# Substitutions in a nanobody against a DUF429 protein

The target is a DUF429 domain-containing protein from Methanobacterium.

Target sequence: MKIIGIDLSGKPENPTGICFLDVHNLHFSTLFENKDILSYIFLKKPSLIVIDAPLSLPKGRCCLSKDCSCSKKGGHFREAEVQMRKYGRTLPLTFRGMRMLTERGIQIAERLKEEYIVLESHPRTIQKILGFSNLYEDLTNYFELPENISEHELDAALLVIAGVFYMHGEFMEFGDVDEGTIILPKNRNINDILNFKTHL

Starting nanobody, numbered sequentially rather than by an antibody scheme: QVQLAESGGGLVQPGGSLRLSCSASGGFSSFFRVGWYRQAPGKQRELVASIFLLGSDVTNYADSVKGRFTISRDNVEKRVYLEMNNLKPEDTAVYYCNARKSLKGYWGQGTQVTVSS

Structure prediction before any mutation:
């Protein structure tokens, strides 16, 4: 099983955390430019990619600008953000940081959508559902981790875990499929999931 | 253009059973996942069950249907089924088949299921 988790930043100047699951082992990277992120993906050839970024716009929108006429036709949230509120906080996609993140996420997803299975998920909500209070320490119960791991790389590891749950059918889906969805793990014991053989 | 077709809906009494069927023009070989969704009047469309088509047939069920509904596929007939047992009035909805390649999914037209005395 090969899964990549991507804790995407809104700008290439800021770090993007990468976690790659190769069968049983986690590998971590920090990348910046879209070209490097895409090259990493194409080299590793994962079965599944999970990204911490909105990968679509609210229905009715062509962009997230306040000044575009589409702002009268579409809202600040997708249905996915609305439904996910019972598990975690969401920010409007029209906030500047979220706008940049969403636009970048859409660009990356467009390069991947014909060849790769791509999911959207949310690390803080994954952490809450799984009951991790100290993320690094809790993850060491399941994986060997390097001591110099960044917060972005740890968040990418949460995305990998959501991907493992997804491949085992232990997931929840929020939002409208046509608008875009957020995938979250069901509240299950991680050891029961990690011990299952996957044929995907 | 891929076209999906659902069949097997109808009127049934509470406690009854139905089997829904989904077919795709050209089969399902290019899809990784098929899901059954339902939409009751005045409600949002919800995922009922899904099956992965790559390797083992890994399944997922909504809590409201787990133990009563079974999703499966038949590679010879190139169909995906939703077998619905012990049907309840709350299961009344239009049921849709959705097949996915990545972020892109394709819908059928829907089939009505009505559970009433």
């Amino acid at each position: 099983m090969k899964i990549i988790g991507i804790d995407l930043s809104g700008k290439p100047e800021n770090p993007t955390g990468i976690c790659f699951l190769d069968v049983h082992n986690l590998h971590f990277s920090t990348l910046f430019e879209n070209k490097d992120i895409l090259s990493y993906i194409f080299l590793k050839k994962p079965s599944l990619i999970v990204i911490d970024a909105p990968l679509s716009l609210p229905k009715g929108r062509c962009c997230l600008s306040k000044d575009c006429s589409c702002s009268k036709k579409g809202g600040h949230f997708r249905e996915a953000e609305v439904q996910m509120r019972k598990y975690g906080r969401t920010l409007p996609l029209t906030f500047r940081g979220m706008r940049m993140l969403t636009e970048r996420g859409i660009q990356i997803a467009e390069r991947l959508k014909e060849e790769y299975i791509v999911l959207e998920s949310h690390p803080r909500t994954i952490q809450k559902i799984l009951g991790f209070s100290n993320l690094y320490e809790d993850l060491t119960n399941y994986f060997e981790l390097p001591e110099n791991i960044s917060e972005h790389e740890l968040d990418a590891a949460l995305l990998v875990i959501a991907g493992v749950f997804y491949m085992h059918g232990e997931f929840m889906e929020f939002g409208d499929v046509d608008e875009g969805t957020i995938i979250l793990p069901k509240n299950r014991n991680i050891n029961d999931i990690l011990n299952f053989k996957t044929h995907l | 253009q891929v076209q999906l077709a659902e069949s097997g809906g109808g009127l049934v009494q509470p406690g009854g059973s139905l089997r829904l069927s989904c077919s795709a023009s050209g089969g399902f070989s290019s899809f990784f996942r098929v899901g059954w969704y339902r939409q009751a009047p005045g409600k949002q469309r919800e995922l009922v069950a899904s099956i992965f088509l790559l390797g083992s047939d890994v399944t997922n069920y909504a809590d409201s249907v787990k133990g009563r509904f079974t999703i499966s596929r038949d590679n010879v007939e190139k169909r995906v089924y939703l077998e619905m047992n012990n049907l309840k009035p709350e299961d009344t909805a239009v049921y849709y088949c959705n097949a996915r390649k990545s972020l892109k999914g394709y819908w059928g037209q829907g089939t009505q299921v009505t559970v009433s005395s």

All structures and binding effects here are inferred by computation, not observed in experiments.

## L54F and V58P

Q: Real talk, is L54F with V58P bad news for binding?

A: No, good news: predicted binding rises. In the binder's CDR2 loop, L54 only grazes target I117, whereas the larger F54 rests against target M167 and L200, suitably hydrophobic partners for its ring. P58 keeps valine's contact with target H168 and may stiffen the loop. Neither substitution can be credited alone, and both carry forward.

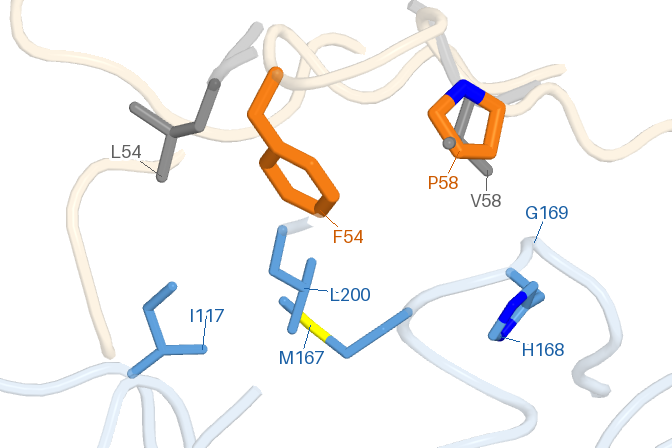
L54F and V58P, with old side chains in gray, new ones in orange, and target I117, M167, H168, G169 and L200 in blue. Each close-up shows one of several predicted models, with close polar atoms joined by dashes; the text follows the consensus of the predictions, so the two can differ.

## P58I

Q: True or false: relative to the best design so far, P58I would favor binding.

A: False; it is predicted to disfavor binding strongly. Isoleucine keeps proline's contact with target H168 and adds M167. Elsewhere, binder F54 reaches target I117, and binder R100 forms a salt bridge with target E173. These gains do not explain the loss, which may instead reflect a need for proline's constrained backbone.

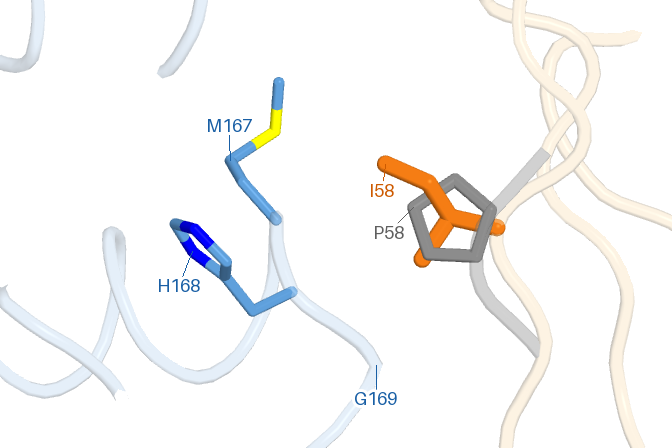
P58I beside target M167, H168 and G169.

## S102Q

Q: Would S102Q hurt how this binder sticks to the target?

A: Yes, it is predicted to hurt a lot. In CDR3, binder S102 hydrogen-bonds to the backbone of target K113. Glutamine lies along target K113, E114, E115 and Y116 but lacks that bond, perhaps because its polar end extends too far.

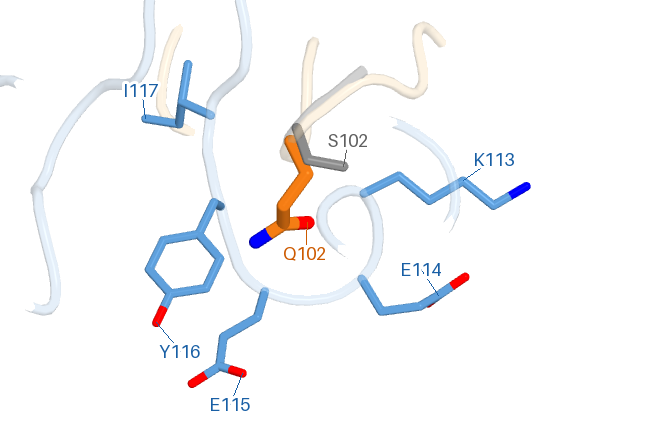
S102Q beside the target stretch from K113 to I117.

## P58N

Q: Is the P58N mutant an improvement over the best design so far?

A: No, it is a big step backward in predicted binding. Asparagine still touches target H168 and adds a hydrogen bond to the backbone of target M167. As with isoleucine, an extra contact seems unable to make up for losing proline's hold on the loop's shape.

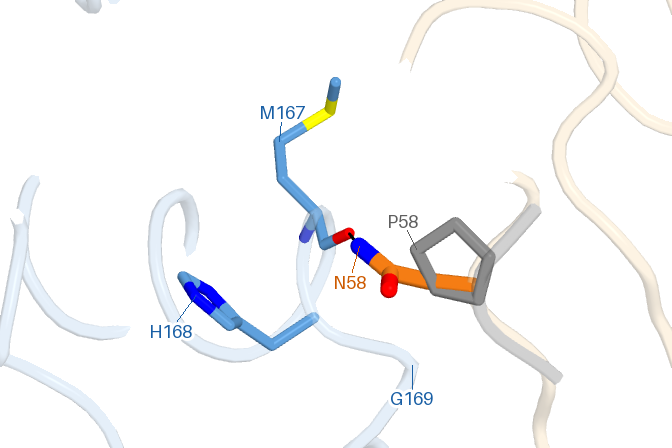
P58N with target M167, H168 and G169.

## S102G

Q: Is S102G bad news for binding?

A: Yes, computed binding suffers badly. Glycine loses serine's hydrogen bond to the target K113 backbone and only brushes K113 and Y116. Being small is apparently not enough: the hydroxyl probably matters, and glycine may also loosen CDR3.

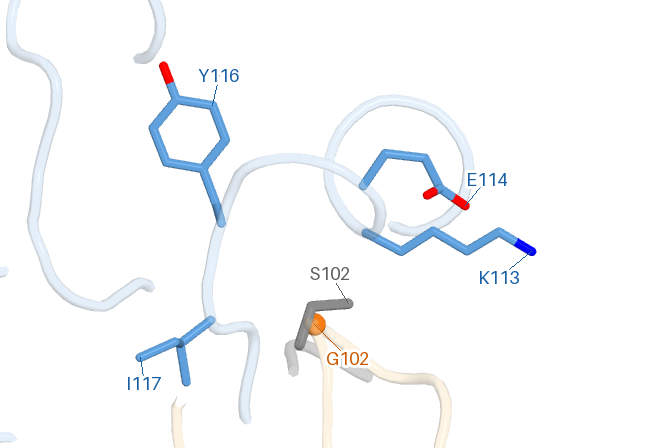
S102G near target K113, E114, Y116 and I117.

## P58H

Q: True or false: P58H would favor binding over the best design so far.

A: False; predicted binding falls sharply. Proline sits against target H168, but the histidine mutant cannot be placed reliably on the target, so its contacts offer no explanation. The result fits a preference for proline at this CDR2 position.

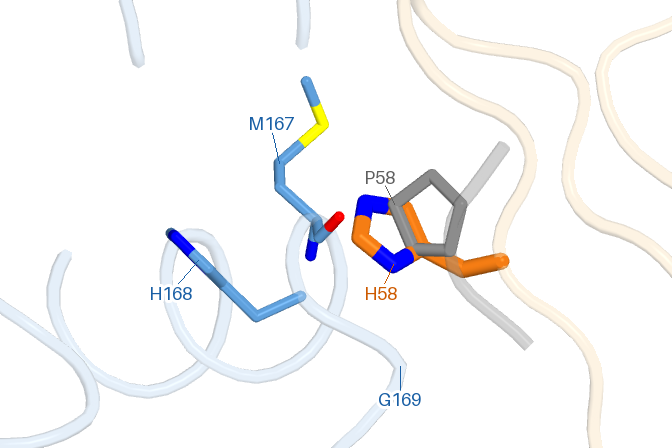
P58H near target M167, H168 and G169.

## F32W

Q: Would F32W hurt the binder's grip on the target?

A: Yes, it is expected to hurt severely. In CDR1, binder F32 nestles against target I117 and Y166. Tryptophan's larger ring system may be hard to accommodate, but that is a guess, since the mutant has no dependable bound structure.

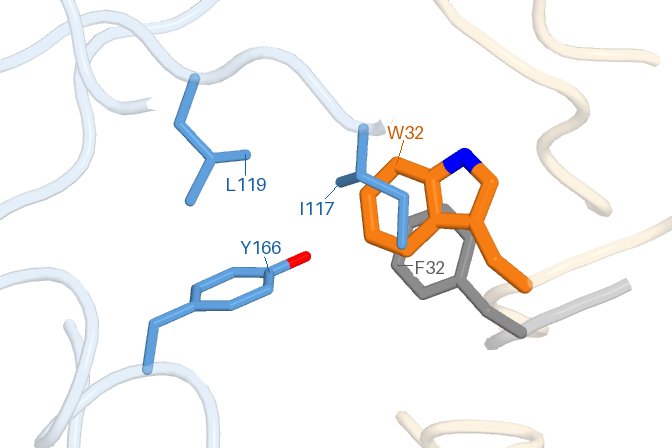
F32W with target I117, L119 and Y166.

## F32W and R33I

Q: Does F32W with R33I improve on the best design so far?

A: No, it is a predicted step backward. W32 keeps phenylalanine's contacts with target I117 and Y166. Its CDR1 neighbor R33 hydrogen-bonds to target Y166, lies against F171 and forms a salt bridge with E173, whereas I33 merely skims Y166. Binder R100 gains a salt bridge to target E173, perhaps compensating in part. The pair fares less badly than F32W alone, so the loss cannot simply be blamed on R33I.

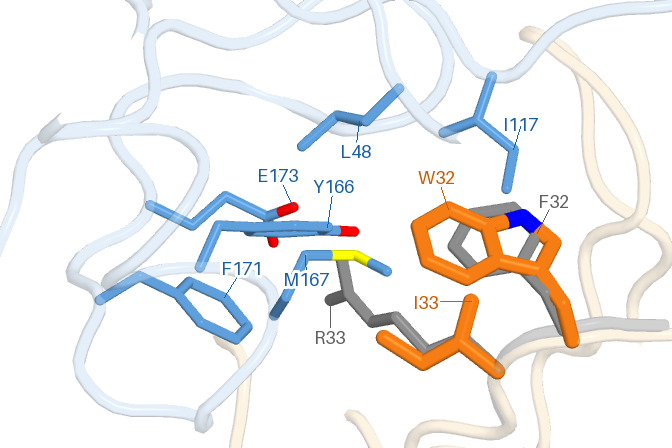
F32W and R33I among target residues including I117, Y166, F171 and E173.

## R100I

Q: Real talk, is R100I bad news for binding?

A: Yes, modelled binding suffers greatly. In CDR3, R100 only just reaches target V177, and isoleucine makes no lasting contact. A hydrogen bond from the backbone of binder Y61 to target K186 also disappears. The local contacts hardly explain so large a drop, though arginine's charge may suit an acidic region that includes target E173.

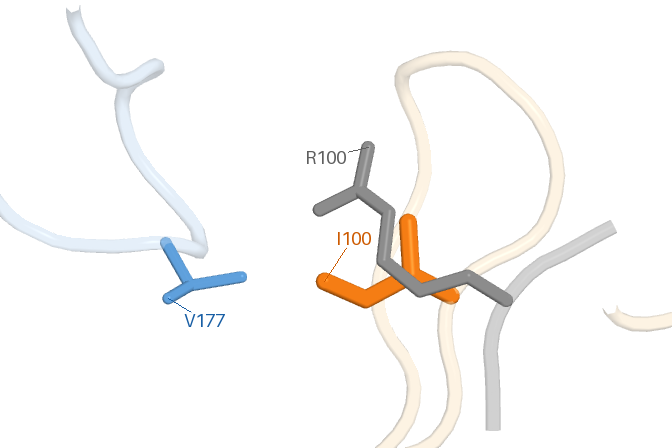
R100I near target V177.

## S102L

Q: True or false: relative to the best design so far, S102L would favor binding.

A: False; it is computed to disfavor binding heavily. Like glutamine, leucine touches target K113 through Y116 without serine's bond to the K113 backbone. Binder R33 also loses its hydrogen bond to target Y166. Together with glutamine and glycine, this suggests that the target backbone here needs a short hydrogen-bonding partner.

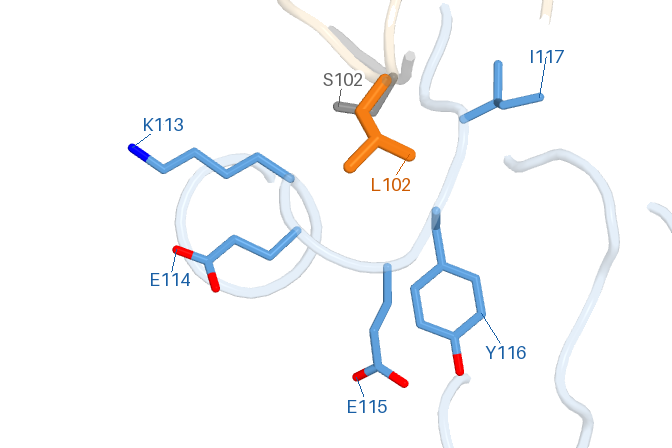
S102L alongside target K113 through I117.

## F52L

Q: Would F52L hurt how this binder sticks to the target?

A: No, it is actually predicted to help. In CDR2, F52 contacts target Y166 and F171, while leucine contacts Y166 and M167. Binder R100 now leans on target V177, and binder L47 loses touch with target F171. A smaller, more flexible hydrophobic side chain may fit this patch more comfortably than a flat ring. F52L carries forward.

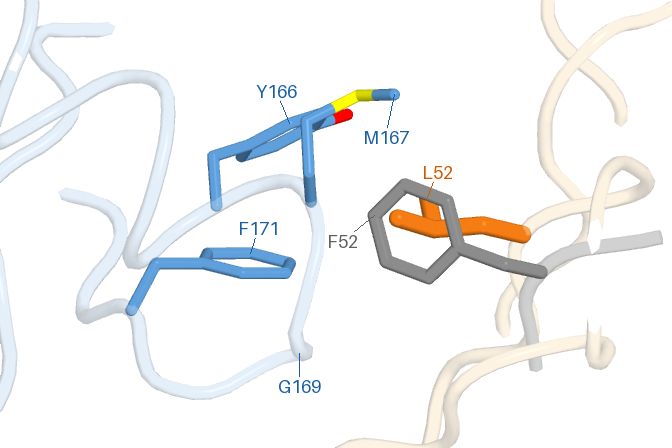
F52L beside target Y166, M167, G169 and F171.

## L52P and S102L

Q: Is the mutant with L52P and S102L an improvement over the best design so far?

A: No, predicted binding takes a long step backward. Before the substitutions, binder L52 touches target Y166 and M167, and binder S102 hydrogen-bonds to the backbone of target K113 and Y116. The mutant's placement is too uncertain for comparison. S102L is unfavorable alone in the earlier design, and proline may distort CDR2, but its share is unknown.

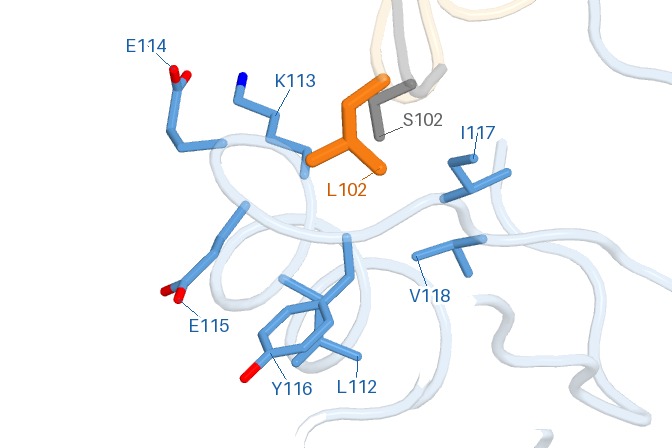
S102L, with the mutant laid onto the earlier design's pose, beside target L112 through V118.

## R33P and L52V

Q: Is R33P with L52V bad news for binding?

A: Yes, expected binding drops steeply. These substitutions remove the arginine that meets target F171 and E173 and shorten the leucine that meets target Y166 and M167. No trustworthy arrangement of the complex emerges. Proline cannot form a salt bridge and valine may fall short of its partners, but their effects cannot be separated.

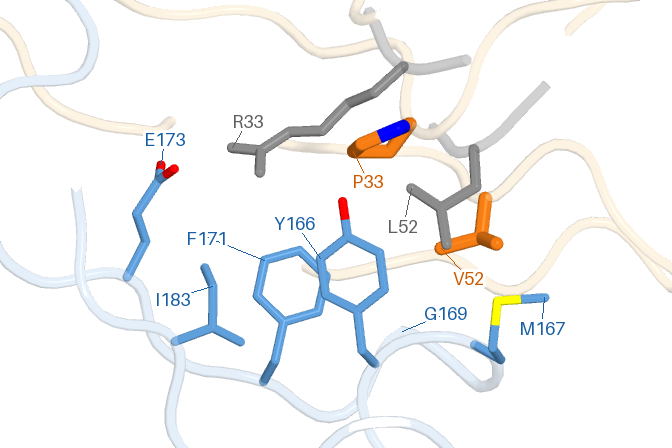
R33P and L52V with target residues including Y166, M167, F171 and E173.

## F32H

Q: True or false: relative to the best design so far, F32H would favor binding.

A: True, according to the prediction. Histidine keeps phenylalanine's contacts with target I117 and Y166 and adds a hydrogen bond to Y166. A compact polar ring plausibly suits tyrosine, which is itself both aromatic and polar.

Elsewhere, binder Q44 gains a hydrogen bond to target Q83, and binder L103 reaches target L55. Binder S102 trades its backbone partner at target K113 for V118, while binder R100 stops leaning on target V177. F32H carries forward.

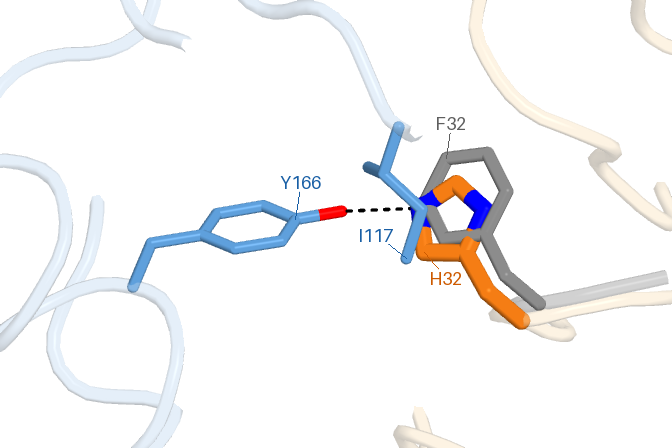
F32H next to target I117 and Y166.

## R33K and S102E

Q: Would R33K with S102E hurt the binder's hold on the target?

A: Yes, the predicted damage is large. Lysine preserves the salt bridge to target E173 but loses arginine's contact with F171. Glutamate touches target K113, E114 and Y116 without serine's bonds to the Y116 and V118 backbone. Binder H32 lets go of target Y166, and binder Q44 loses its bond to target Q83.

New packing by binder F54, R100 and L103 apparently cannot compensate. The other S102 mutants make glutamate a likely contributor, although R33K is not tested alone.

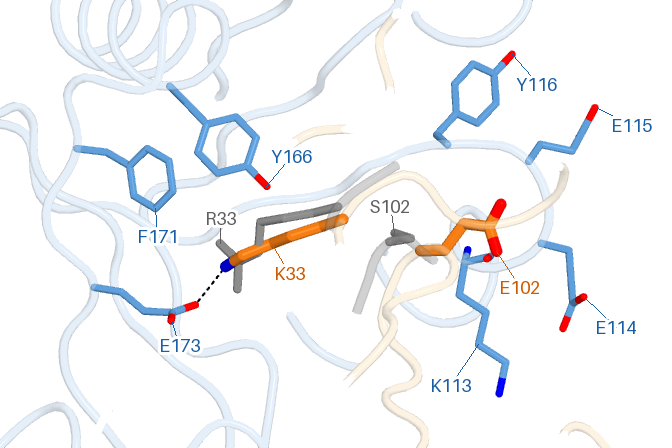
R33K and S102E with target K113 through Y116, Y166, F171 and E173.

## H32K and F54S

Q: Does H32K with F54S improve on the best design so far?

A: No, it is a step backward in modelled binding, and the binder sits differently. Lysine gives up histidine's contacts with target Y166, instead bonding to the E114 backbone and lying along E115, Y116 and I117. S54 makes no consistent contact, whereas F54 rests on target M167. Losing either ring could contribute.

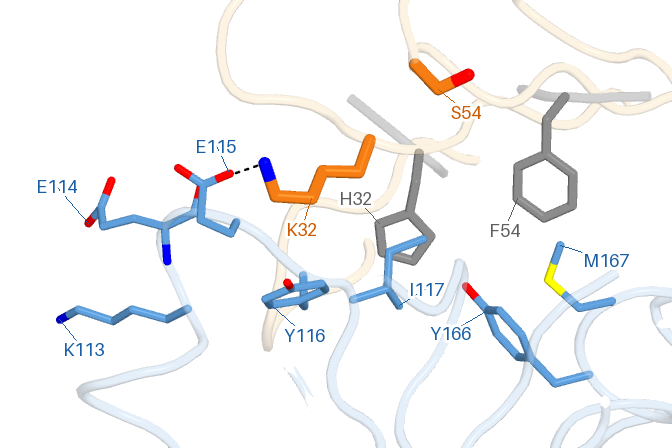
H32K and F54S with target K113 through I117, Y166 and M167.

## K104R

Q: Real talk, is K104R bad news for binding?

A: No, it is neutral news: predicted binding stays about the same. In CDR3, K104 has no stable target partner. Arginine forms a salt bridge with target E114 but also approaches the positive target K113, so attraction and repulsion may cancel. The substitution is not kept.

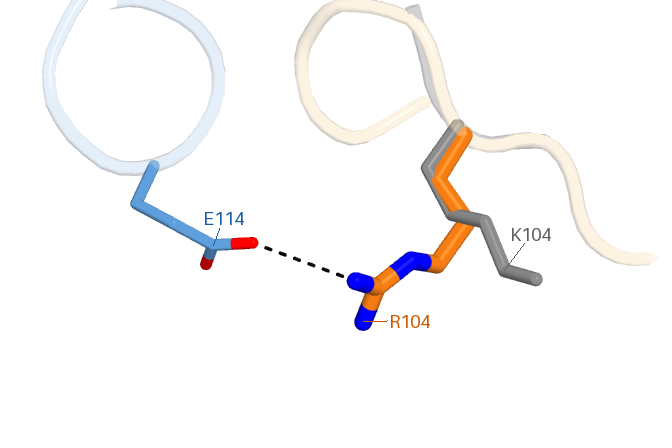
K104R near target E114.

## F32H, F52L, L54F and V58P together

The best design overall carries these four substitutions. It is predicted to bind far better than the starting nanobody, and its interface is modelled with confidence.

Final sequence: QVQLAESGGGLVQPGGSLRLSCSASGGFSSFHRVGWYRQAPGKQRELVASILLFGSDPTNYADSVKGRFTISRDNVEKRVYLEMNNLKPEDTAVYYCNARKSLKGYWGQGTQVTVSS

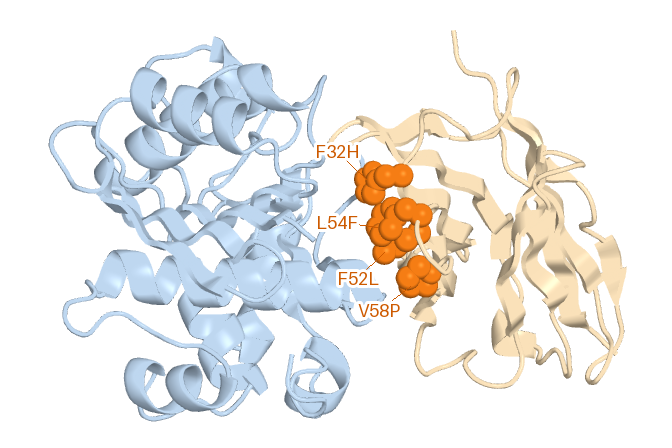
The final complex, with the target in pale blue, the binder in pale orange and side chains that differ from the start as orange spheres.

## What this target wants from a binder

Around target I117 and Y166 through H168, the predictions favor a compact hydrogen-bonding ring at binder position 32, leucine at 52 and proline at 58. They also support a hydrophobic ring at 54, although that position changes only in paired substitutions.

Along the target backbone from K113 to V118, they favor serine at binder 102, with hydrophobic L103 beside it. They support keeping binder R33, which pairs with target E173, and R100, despite its sparse contacts. The binder's framework contributes too, though it is untested: Y37 hydrogen-bonds to target E173, Q44 to target E79 and Q83, N60 to target F171 and K186, and W107 to target D178.

In the binder, the predictions argue against tryptophan at 32, isoleucine at 100 and every tested replacement of P58 or S102. At those last two positions, loop shape and well-placed hydrogen bonds appear to matter more than touching additional target residues.